Side-chain choices in a minibinder against a Zixibacteria DUF4878 protein

A phenylalanine on one of the target's helices, lying beside a strand rich in valine and isoleucine, is the landmark of this site. The target is a DUF4878 domain-containing protein from unclassified candidate division Zixibacteria, and the binder is a 63-residue minibinder. All structures and binding effects here come from computed models of the complex, and none is measured.

Target sequence: MKKKKCSYSILVFLLFISCSSGNKPKDTVMSFFGAMRSADTLGIERTLDLEQILAERKNEFLETGRTAEAESLNKDKLIGELTVGNLNQMWLKNQIVVGKTEKQGDTATVEVSFIDTNTGTQYYNKMALYRKDKVWKIFAFKVLK

Starting binder: MSFFELLAKGYRFYVKDNILYAKSKDGERIVIKKGVKPSEMVDVIVDYTNTDDEDDKLYLLKF

The two are predicted to dock like this:
């Protein structure tokens, strides 16, 4: 029974229900962190504008003199950083507070703080989002600040 | 003043002797709440600043 196609049909149905999220900017941000937690590459792709995030990440490397890292970065490596790599470990070792949303039409920001209760380190961040086709996507965040 | 406003102004939160503080860059301390264990710090911060306004509401994600 385990090999029956019915299990896959149920899973596909549940995935469609899950994909209906994102009518609020915070829902996209929380789904993004959930996708990082579960190493869900499709969830990362649904919540981020990977082309814009990649460009911003390359620029961060260039601004800090890390040119080789900027030049070698691509979408696959960025997804790896977010799912199993250093960025995943750096962010998910913290407790994460998702906070204030400011919306202006089809753009929004969501405040995010990362709190490491072991070291007391606290990072403040804003995630920038846009809405396209009734779905909010994250298009910018800072890693190194 | 909300949690994010304090962070943006350079305040940082910590627990010492079961008291939750916010400390500025200049060393000024604000007592937020007494009777807070270190493991409760983030929960208390979220409760201290939280609201029913959906745009301002804080969500704590634990991994």
């Amino acid at each position: 029974m385990k090999k029956k196609k019915c299990s896959y049909s149920i899973l596909v149905f549940l995935l469609f229900i899950s994909c209906s999220s994102g009518n609020k900017p915070k829902d996209t941000v929380m789904s993004f962190f959930g996708a990082m937690r579960s190493a869900d590459t499709l969830g990362i792709e649904r919540t981020l504008d990977l082309e814009q995030i990649l460009a911003e990440r390359k620029n961060e490397f260039l601004e800090t003199g890390r040119t080789a890292e900027a030049e070698s970065l691509n979408k696959d490596k960025l997804i790896g950083e977010l799912t199993v790599g250093n960025l995943n470990q750096m962010w998910l070792k913290n407790q994460i507070v998702v906070g204030k949303t400011e919306k202006q039409g089809d753009t929004a920001t969501v405040e995010v703080s990362f709190i490491d209760t072991n070291t007391g380190t606290q990072y403040y961040n804003k995630m920038a989002l846009y809405r396209k086709d009734k779905v909010w996507k994250i298009f910018a965040f800072k890693v190194l600040k | 003043m909300s949690f994010f406003e304090l962070l943006a102004k350079g305040y940082r939160f910590y627990v010492k002797d079961n008291i939750l503080y916010a400390k500025s860059k200049d060393g000024e301390r604000i007592v937020i709440k007494k009777g807070v264990k270190p493991s409760e710090m983030v929960d208390v911060i979220v409760d201290y600043t939280n609201t029913d306004d959906e745009d301002d509401k804080l969500y704590l994600l634990k991994f």

The binder's fourth strand pairs with the backbone of target Ile96 and Val98, and its tail reaches that phenylalanine, target Phe33. Two binder helices cover the target's sheet around Val97, Ser113 and Ile115. Each mutant is built on the current lead, meaning the best design so far, which at first is the starting binder.

We begin with Ser39→Asp/Val42→Tyr/Phe63→Leu. In the second helix, Ser39 has no lasting contact and Val42 rests on target Gln95 and Ile115, while the terminal Phe63 sits among target Phe33, Arg37, Leu92 and Ile96. So here's the deal: this mutant is predicted to bind worse. The model cannot place it reliably, so crowding at 42 and lost coverage at 63 are only guesses.

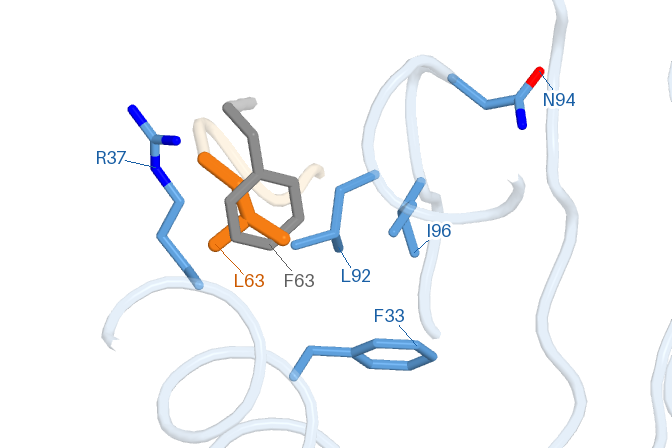
Phe63→Leu near target Phe33, Arg37, Leu92 and Ile96, with the old side chain gray, the new one orange and target residues blue. Here and below, any dashes link polar atoms that lie close in one sampled model; the description keeps to bonds found in a majority of the models.

Arg12→Trp/Leu58→Phe changes a first-strand arginine touching target Gln122 and a loop leucine lying over target Val97 and Gly99. Compared with the current lead, the pair produces much looser predicted binding. No dependable arrangement emerges, and either ring could be too bulky for its spot.

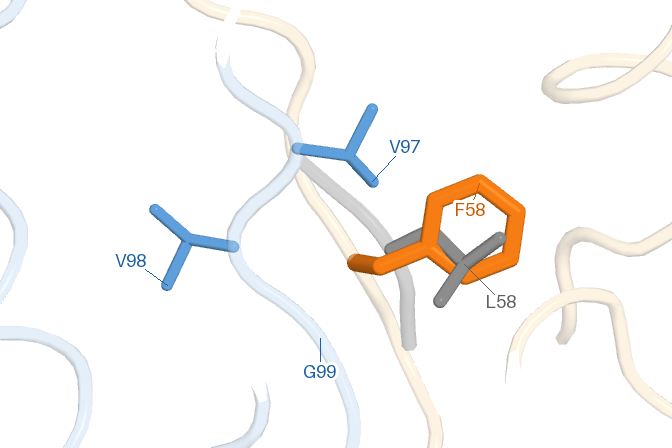
Leu58→Phe beside target Val97, Val98 and Gly99.

In Phe3→His/Glu54→Asp/Leu60→Phe, the first-helix Phe3 starts against target Val97, Ser113 and Ile115, the loop's Glu54 forms a salt bridge with target Lys24, and Leu60 only grazes the target strand. According to the prediction, these edits make the binder worse at holding the target. Its placement is uncertain, so contacts cannot tell us why.

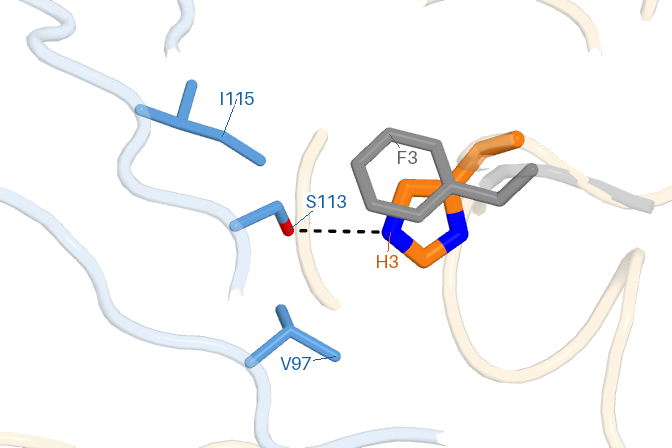
Phe3→His beside target Val97, Ser113 and Ile115.

Val42→Tyr/Leu60→Asp/Leu61→Val revisits the valine on target Gln95 and Ile115 and the lightly engaged Leu60. It also changes Leu61, which contacts target Phe33, Ile96 and Val98 and pairs with the Ile96 backbone. This one is predicted to bind far worse, with no trustworthy docking. A shorter residue at 61 and a charge beside a hydrophobic strand are plausible costs, as is the tyrosine.

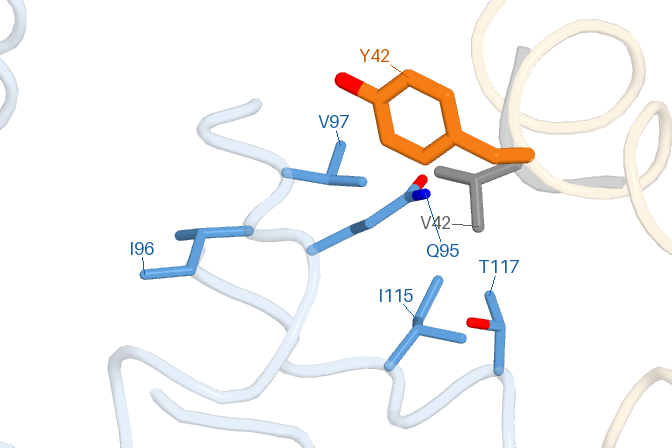
Val42→Tyr, with the mutant laid onto the earlier design's pose, near target Gln95, Val97 and Ile115.

Phe4→Asp replaces a first-helix ring that spans target Val97, Gly99, Glu111, Val112, Ser113 and Tyr124. Against the current lead, the computed binding is looser, and the complex is poorly defined. Because target Gly99 has no side chain, it probably leaves a shallow hollow that a ring fills well and a small, charged aspartate cannot.

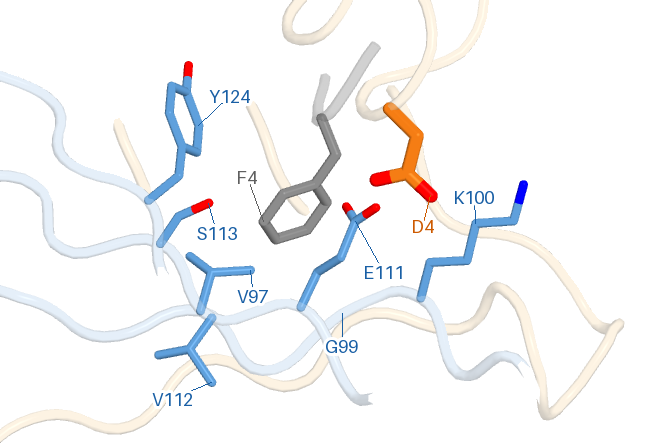
Phe4→Asp among target Val97, Gly99, Glu111, Ser113 and Tyr124.

Val42→Leu/Asp55→Tyr/Leu58→Trp alters the contacts with target Gln95 and Ile115 at 42 and with target Val97 and Gly99 at 58, along with Asp55, whose backbone bonds to target Lys26 and Thr101. The prediction makes this binder much worse at holding on and gives it no settled position. All three side chains grow, so crowding is a reasonable suspicion. The starting binder remains the lead.

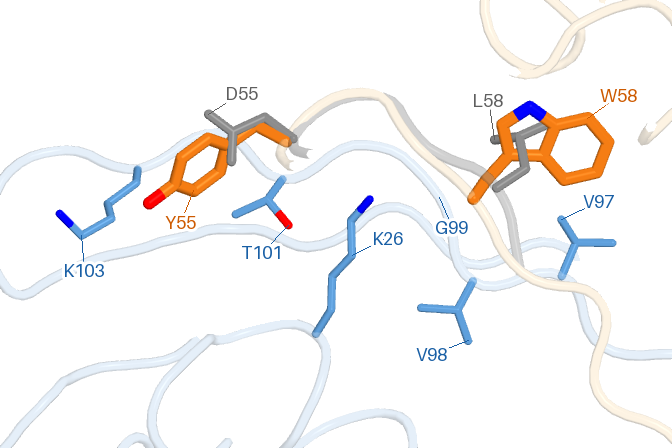
Leu58→Trp and Asp55→Tyr near target Lys26, Val97, Gly99 and Thr101.

Next is Ala8→Lys/Asp55→Glu/Lys57→Gly. Ala8, in the first helix, has no regular partner, while Asp55 and Lys57 both make backbone hydrogen bonds to target Lys26. Here's the deal with this mutant: it is predicted to bind better, and it becomes the current lead. Lys8 forms a salt bridge with target Glu111 and leans on target Tyr124, and the loop keeps its backbone bonds. Binder Phe3 trades target Ile115 for Gln122, Arg12 bonds to that glutamine's backbone, and binder Met41 reaches target Gly120. The new charge pair looks the likeliest help, though this mutant does not isolate it.

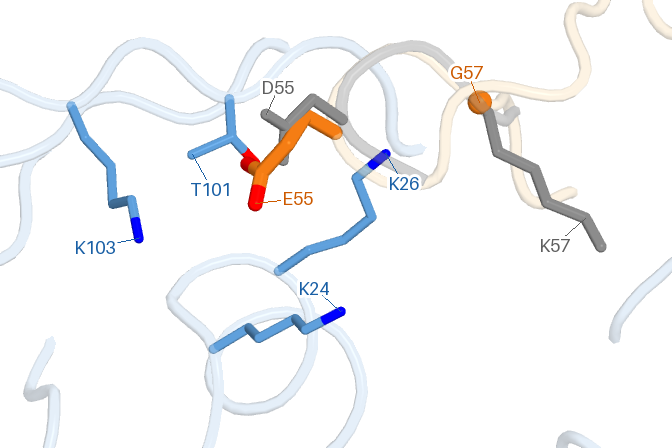
Asp55→Glu and Lys57→Gly near target Lys24, Lys26 and Thr101, with the old binder laid onto the new pose.

Leu58→Phe/Tyr59→Phe edits the leucine now touching target Val97 and the fourth-strand tyrosine lying against target Lys26 and Met30. Relative to the current lead, it produces looser modelled binding. Phe59 retains the tyrosine's contacts, but Phe58 shifts to target Gly99, and binder Phe3 also loses target Val97. A ring at 58 may nudge the binder out of place, although the missing hydroxyl at 59 could matter too.

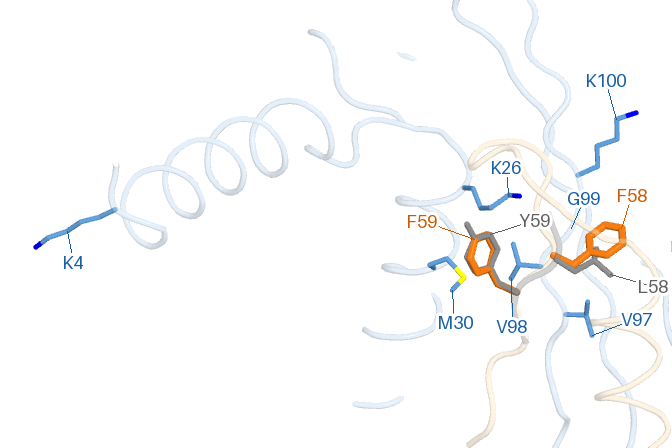
Tyr59→Phe and Leu58→Phe near target Lys26, Met30, Val97 and Gly99.

Tyr59→His/Leu60→Ile/Leu61→Lys rewrites the fourth strand, where Tyr59 and Leu61 pair with target Val98 and Ile96 and cover target Met30, and Leu60 contributes little contact. According to the prediction, the binder gets worse at holding the target. Both backbone pairings disappear, His59 and Ile60 only skim the surface, and Lys61 keeps just target Met30. Polar side chains probably suit this greasy patch too poorly to keep the strand seated.

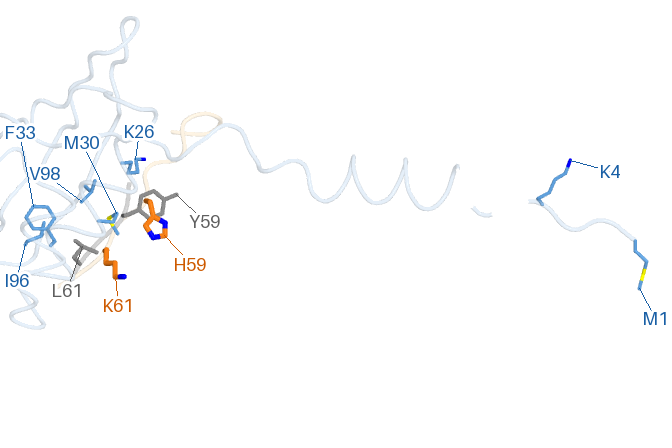
Leu61→Lys and Tyr59→His near target Lys26, Met30, Phe33, Ile96 and Val98.

Val42→Tyr now comes alone, at the contact with target Gln95 and Ile115. It is predicted to bind far worse, and the model finds no convincing fit. This edit is thus harmful by itself, probably because the gap between helix and sheet is too narrow for a ring. It may also have hurt the earlier mutants that carried it.

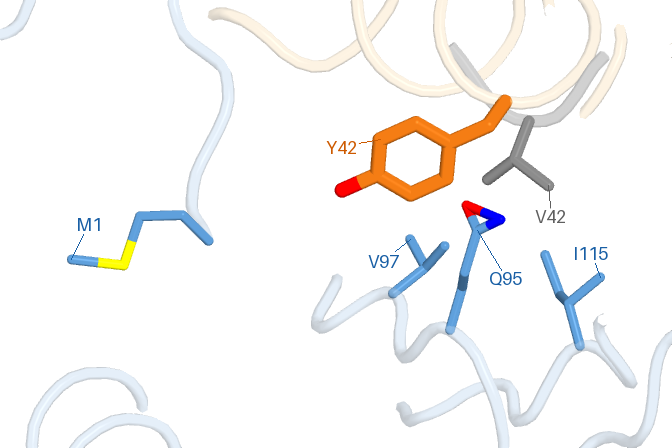
Val42→Tyr near target Gln95, Val97 and Ile115, with the mutant superposed on the earlier design's pose.

Gly57→Lys restores the original residue at a loop position whose backbone bonds to target Lys26. Compared with the current lead, it produces tighter predicted binding and is carried forward. The contacts are unchanged and do not explain the gain. Lysine may simply make the loop less floppy than glycine does. The lead now differs from the start only by Lys8 and Glu55.

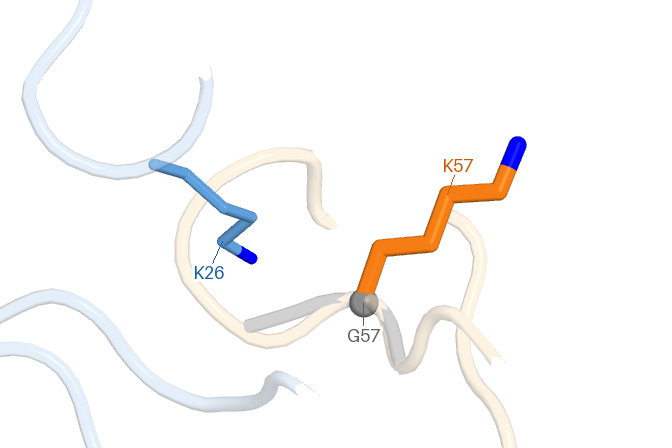
Gly57→Lys beside target Lys26.

Phe3→Met swaps out the ring that meets target Val97, Ser113 and Gln122. The model rates this binder worse at holding the target. Met3 touches target Val97 and Ile115 but gives up the serine and glutamine, and binder Met41 leaves target Gly120. A flat ring seems to cover this stretch of sheet better than a flexible chain.

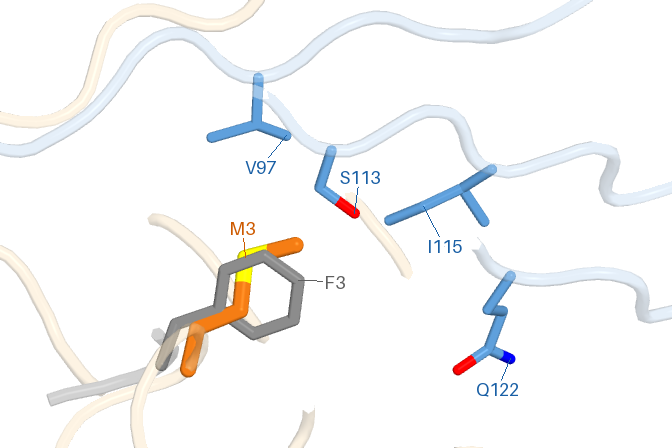
Phe3→Met among target Val97, Ser113, Ile115 and Gln122.

Phe13→Leu/Glu55→Lys/Phe63→Leu touches three regions: Phe13 at target Gln122, Glu55 at target Lys26 and Thr101, and Phe63 in the patch around target Phe33. The deal here is much worse predicted binding. Leu13 keeps its backbone bond, but Lys55 disengages, binder Glu54 loses its salt bridge to target Lys24, and Leu63 retains only target Leu92. Repulsion from the target's lysines and a smaller terminal side chain could both contribute.

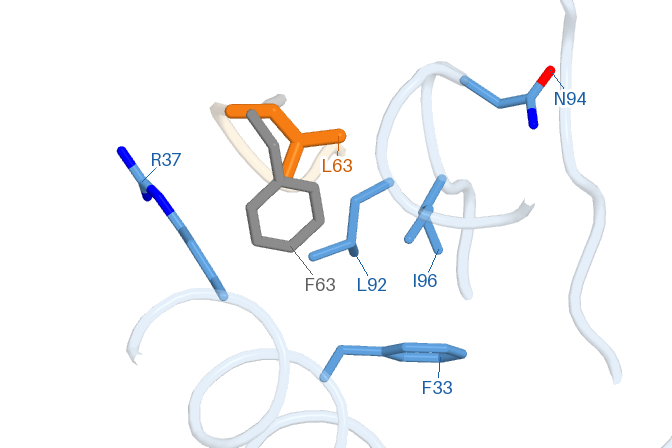
Phe63→Leu beside target Phe33, Arg37, Leu92 and Ile96.

Phe3→Tyr/Phe4→Tyr/Phe13→Met changes the two helix rings over target Val97 and Ser113, plus the strand residue at target Gln122. Set against the current lead, it produces far looser computed binding. Yet hydrogen bonds appear: Tyr3 to target Ser113 and Gln122, Tyr4 to the backbone of target Lys100, and Met13 backbone to backbone with target Gln122. Meanwhile Tyr4 leaves most of the phenylalanine's seat, and binder Lys8 loses target Glu111 and Tyr124. The new bonds apparently cannot repay those losses.

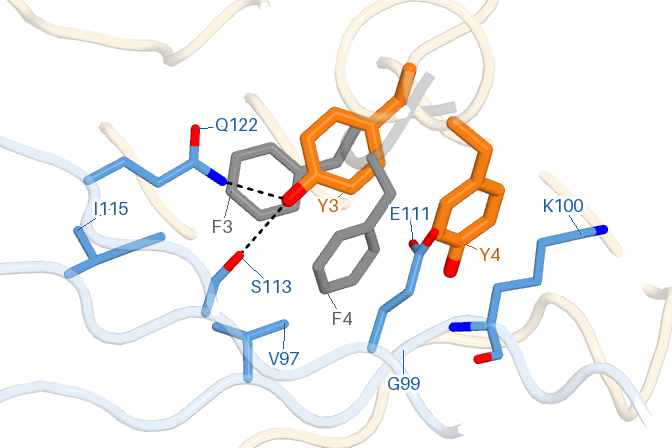
Phe4→Tyr and Phe3→Tyr near target Val97, Lys100, Glu111, Ser113 and Gln122.

In Lys8→Ala/Met41→Ile/Val46→Leu, the outgoing lysine pairs with target Glu111, while Met41 and Val46 of the second helix touch target Gly120 and Val97 respectively. According to the prediction, the binder becomes much worse at holding the target. Ala8 still meets target Tyr124 but cannot form the salt bridge, and Ile41 and Leu46 make only glancing contact. Both helices seem to lose some grip.

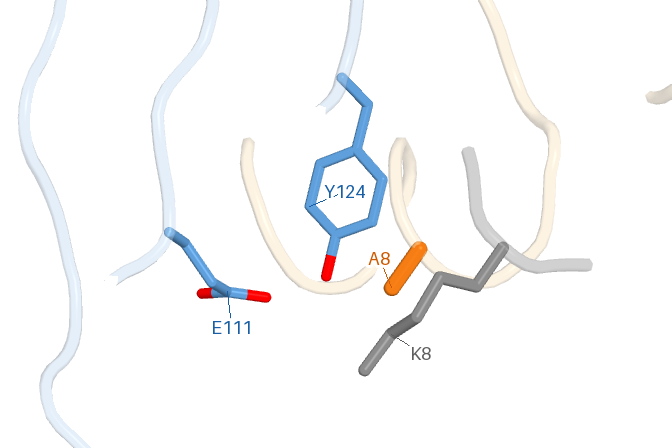
Lys8→Ala beside target Glu111 and Tyr124.

Lys8→Ala alone separates out the residue that meets target Glu111 and Tyr124. This mutant is predicted to bind worse, and Ala8 has no persistent contact. That supports a real role for the lysine in the model, probably through both its charge and its long stem. The larger drop in the preceding mutant suggests an added cost at 41, 46 or both.

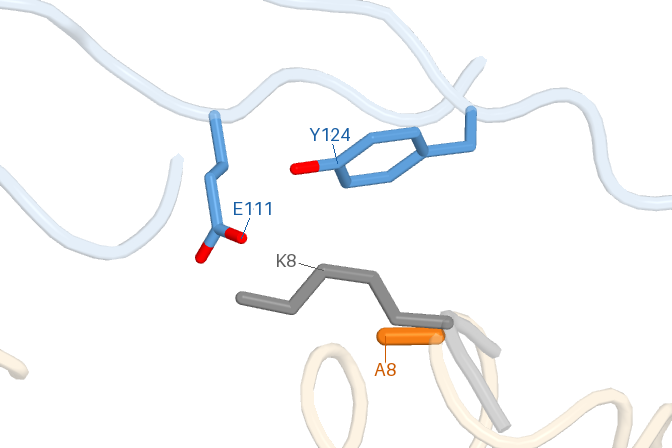
Lys8→Ala with target Glu111 and Tyr124.

Val46→Ser/Glu55→Met/Leu61→Met replaces the valine on target Val97, the glutamate by target Lys26 and Thr101, and the leucine against target Phe33, Ile96 and Val98. Next to the current lead, it gives much looser predicted binding. There is no reliable complex to inspect, so lost hydrophobic contact, lost negative charge and a changed shape at 61 all remain candidates.

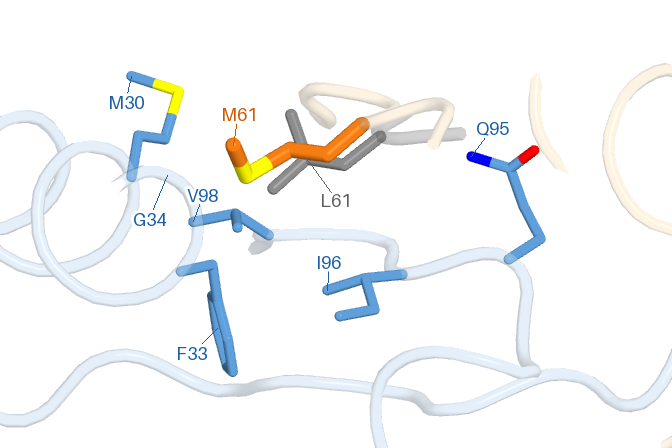
Leu61→Met near target Met30, Phe33, Ile96 and Val98.

Phe3→Tyr/Val44→Ala edits the ring on target Val97, Ser113 and Gln122, together with a second-helix valine that has no consistent target contact. According to the prediction, the pair makes the binder better at holding the target, and this becomes the current lead. Tyr3 hydrogen-bonds to target Ser113 and stays against Gln122, while Ala44 remains off the interface. Binder Leu7, Leu58 and Leu61 pick up target Tyr124, Gly99 and Met30 respectively, though Arg12 and Phe13 each lose an interaction with target Gln122. The hydroxyl plausibly helps now that Phe4 and Lys8 stay seated, but an indirect effect of Ala44 cannot be excluded.

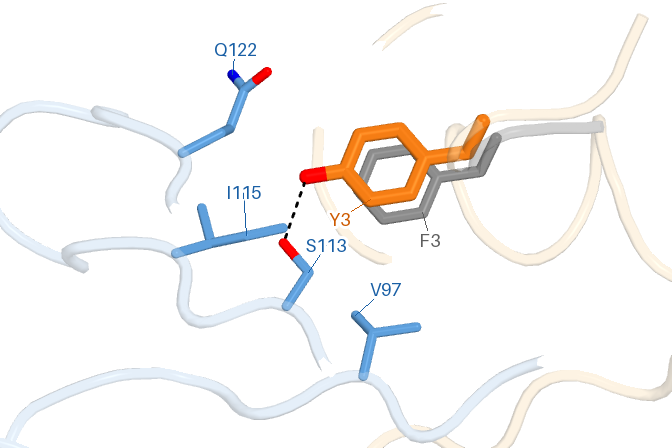
Phe3→Tyr among target Val97, Ser113, Ile115 and Gln122.

Phe4→Trp/Leu61→Ile/Lys62→His changes the ring over target Gly99, the leucine paired with target Ile96, and a lysine that just brushes target Gln95. So here's the deal: it is predicted to bind far worse. Trp4 keeps the old ring's contacts and His62 meets target Leu92 and Gln95, but Ile61 loses both the hydrophobic patch and the backbone pairing. Binder Glu54 and Glu55 also each lose a backbone bond. Branching near the backbone may fit poorly at 61, though the larger ring at 4 could also displace the binder.

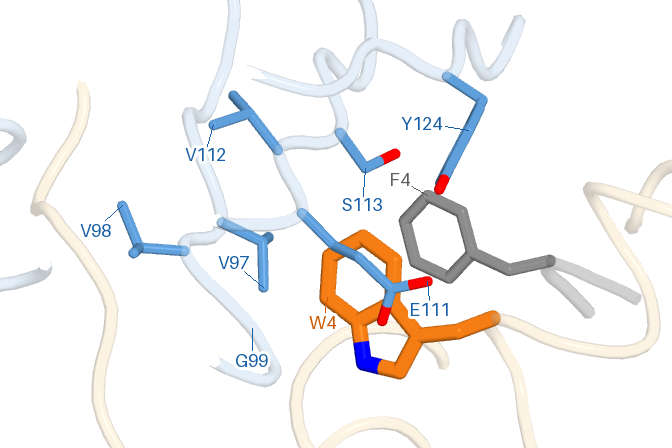
Phe4→Trp among target Val97, Gly99, Glu111, Ser113 and Tyr124.

The best design overall carries Phe3→Tyr/Ala8→Lys/Val44→Ala/Asp55→Glu. It is predicted to bind far better than the start, with a confidently modelled interface.

Final binder: MSYFELLKKGYRFYVKDNILYAKSKDGERIVIKKGVKPSEMVDAIVDYTNTDDEEDKLYLLKF

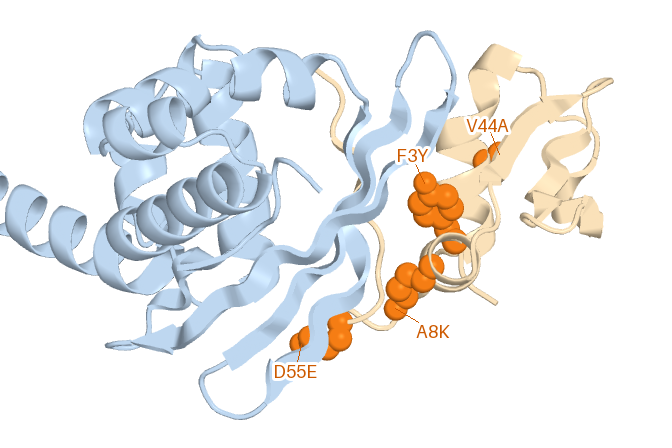
The whole final complex, with the target pale blue, the binder pale orange and the side chains that differ from the start as orange spheres.

For this target, the predictions favor a binder strand paired with target Ile96 and Val98, with Tyr59, Leu61 and the nearby Phe63 covering the patch around target Met30 and Phe33. On the first helix they favor Phe4 over target Gly99, Lys8 within reach of target Glu111, and a six-membered ring at 3, where the best design's tyrosine bonds to target Ser113. They also prefer compact valines at 42 and 46, and a loop with acidic residues at 54 and 55, lysine over glycine at 57, and leucine at 58.

The clearest things to avoid, each tested alone, are methionine at 3, aspartate at 4, alanine at 8 and tyrosine at 42. Rings at 58, leucine at 63 and every replacement tried for Leu61 are also disfavored, though only in company with other edits. Added polar contacts accompany better predicted binding when the hydrophobic contacts and strand pairing stay largely in place.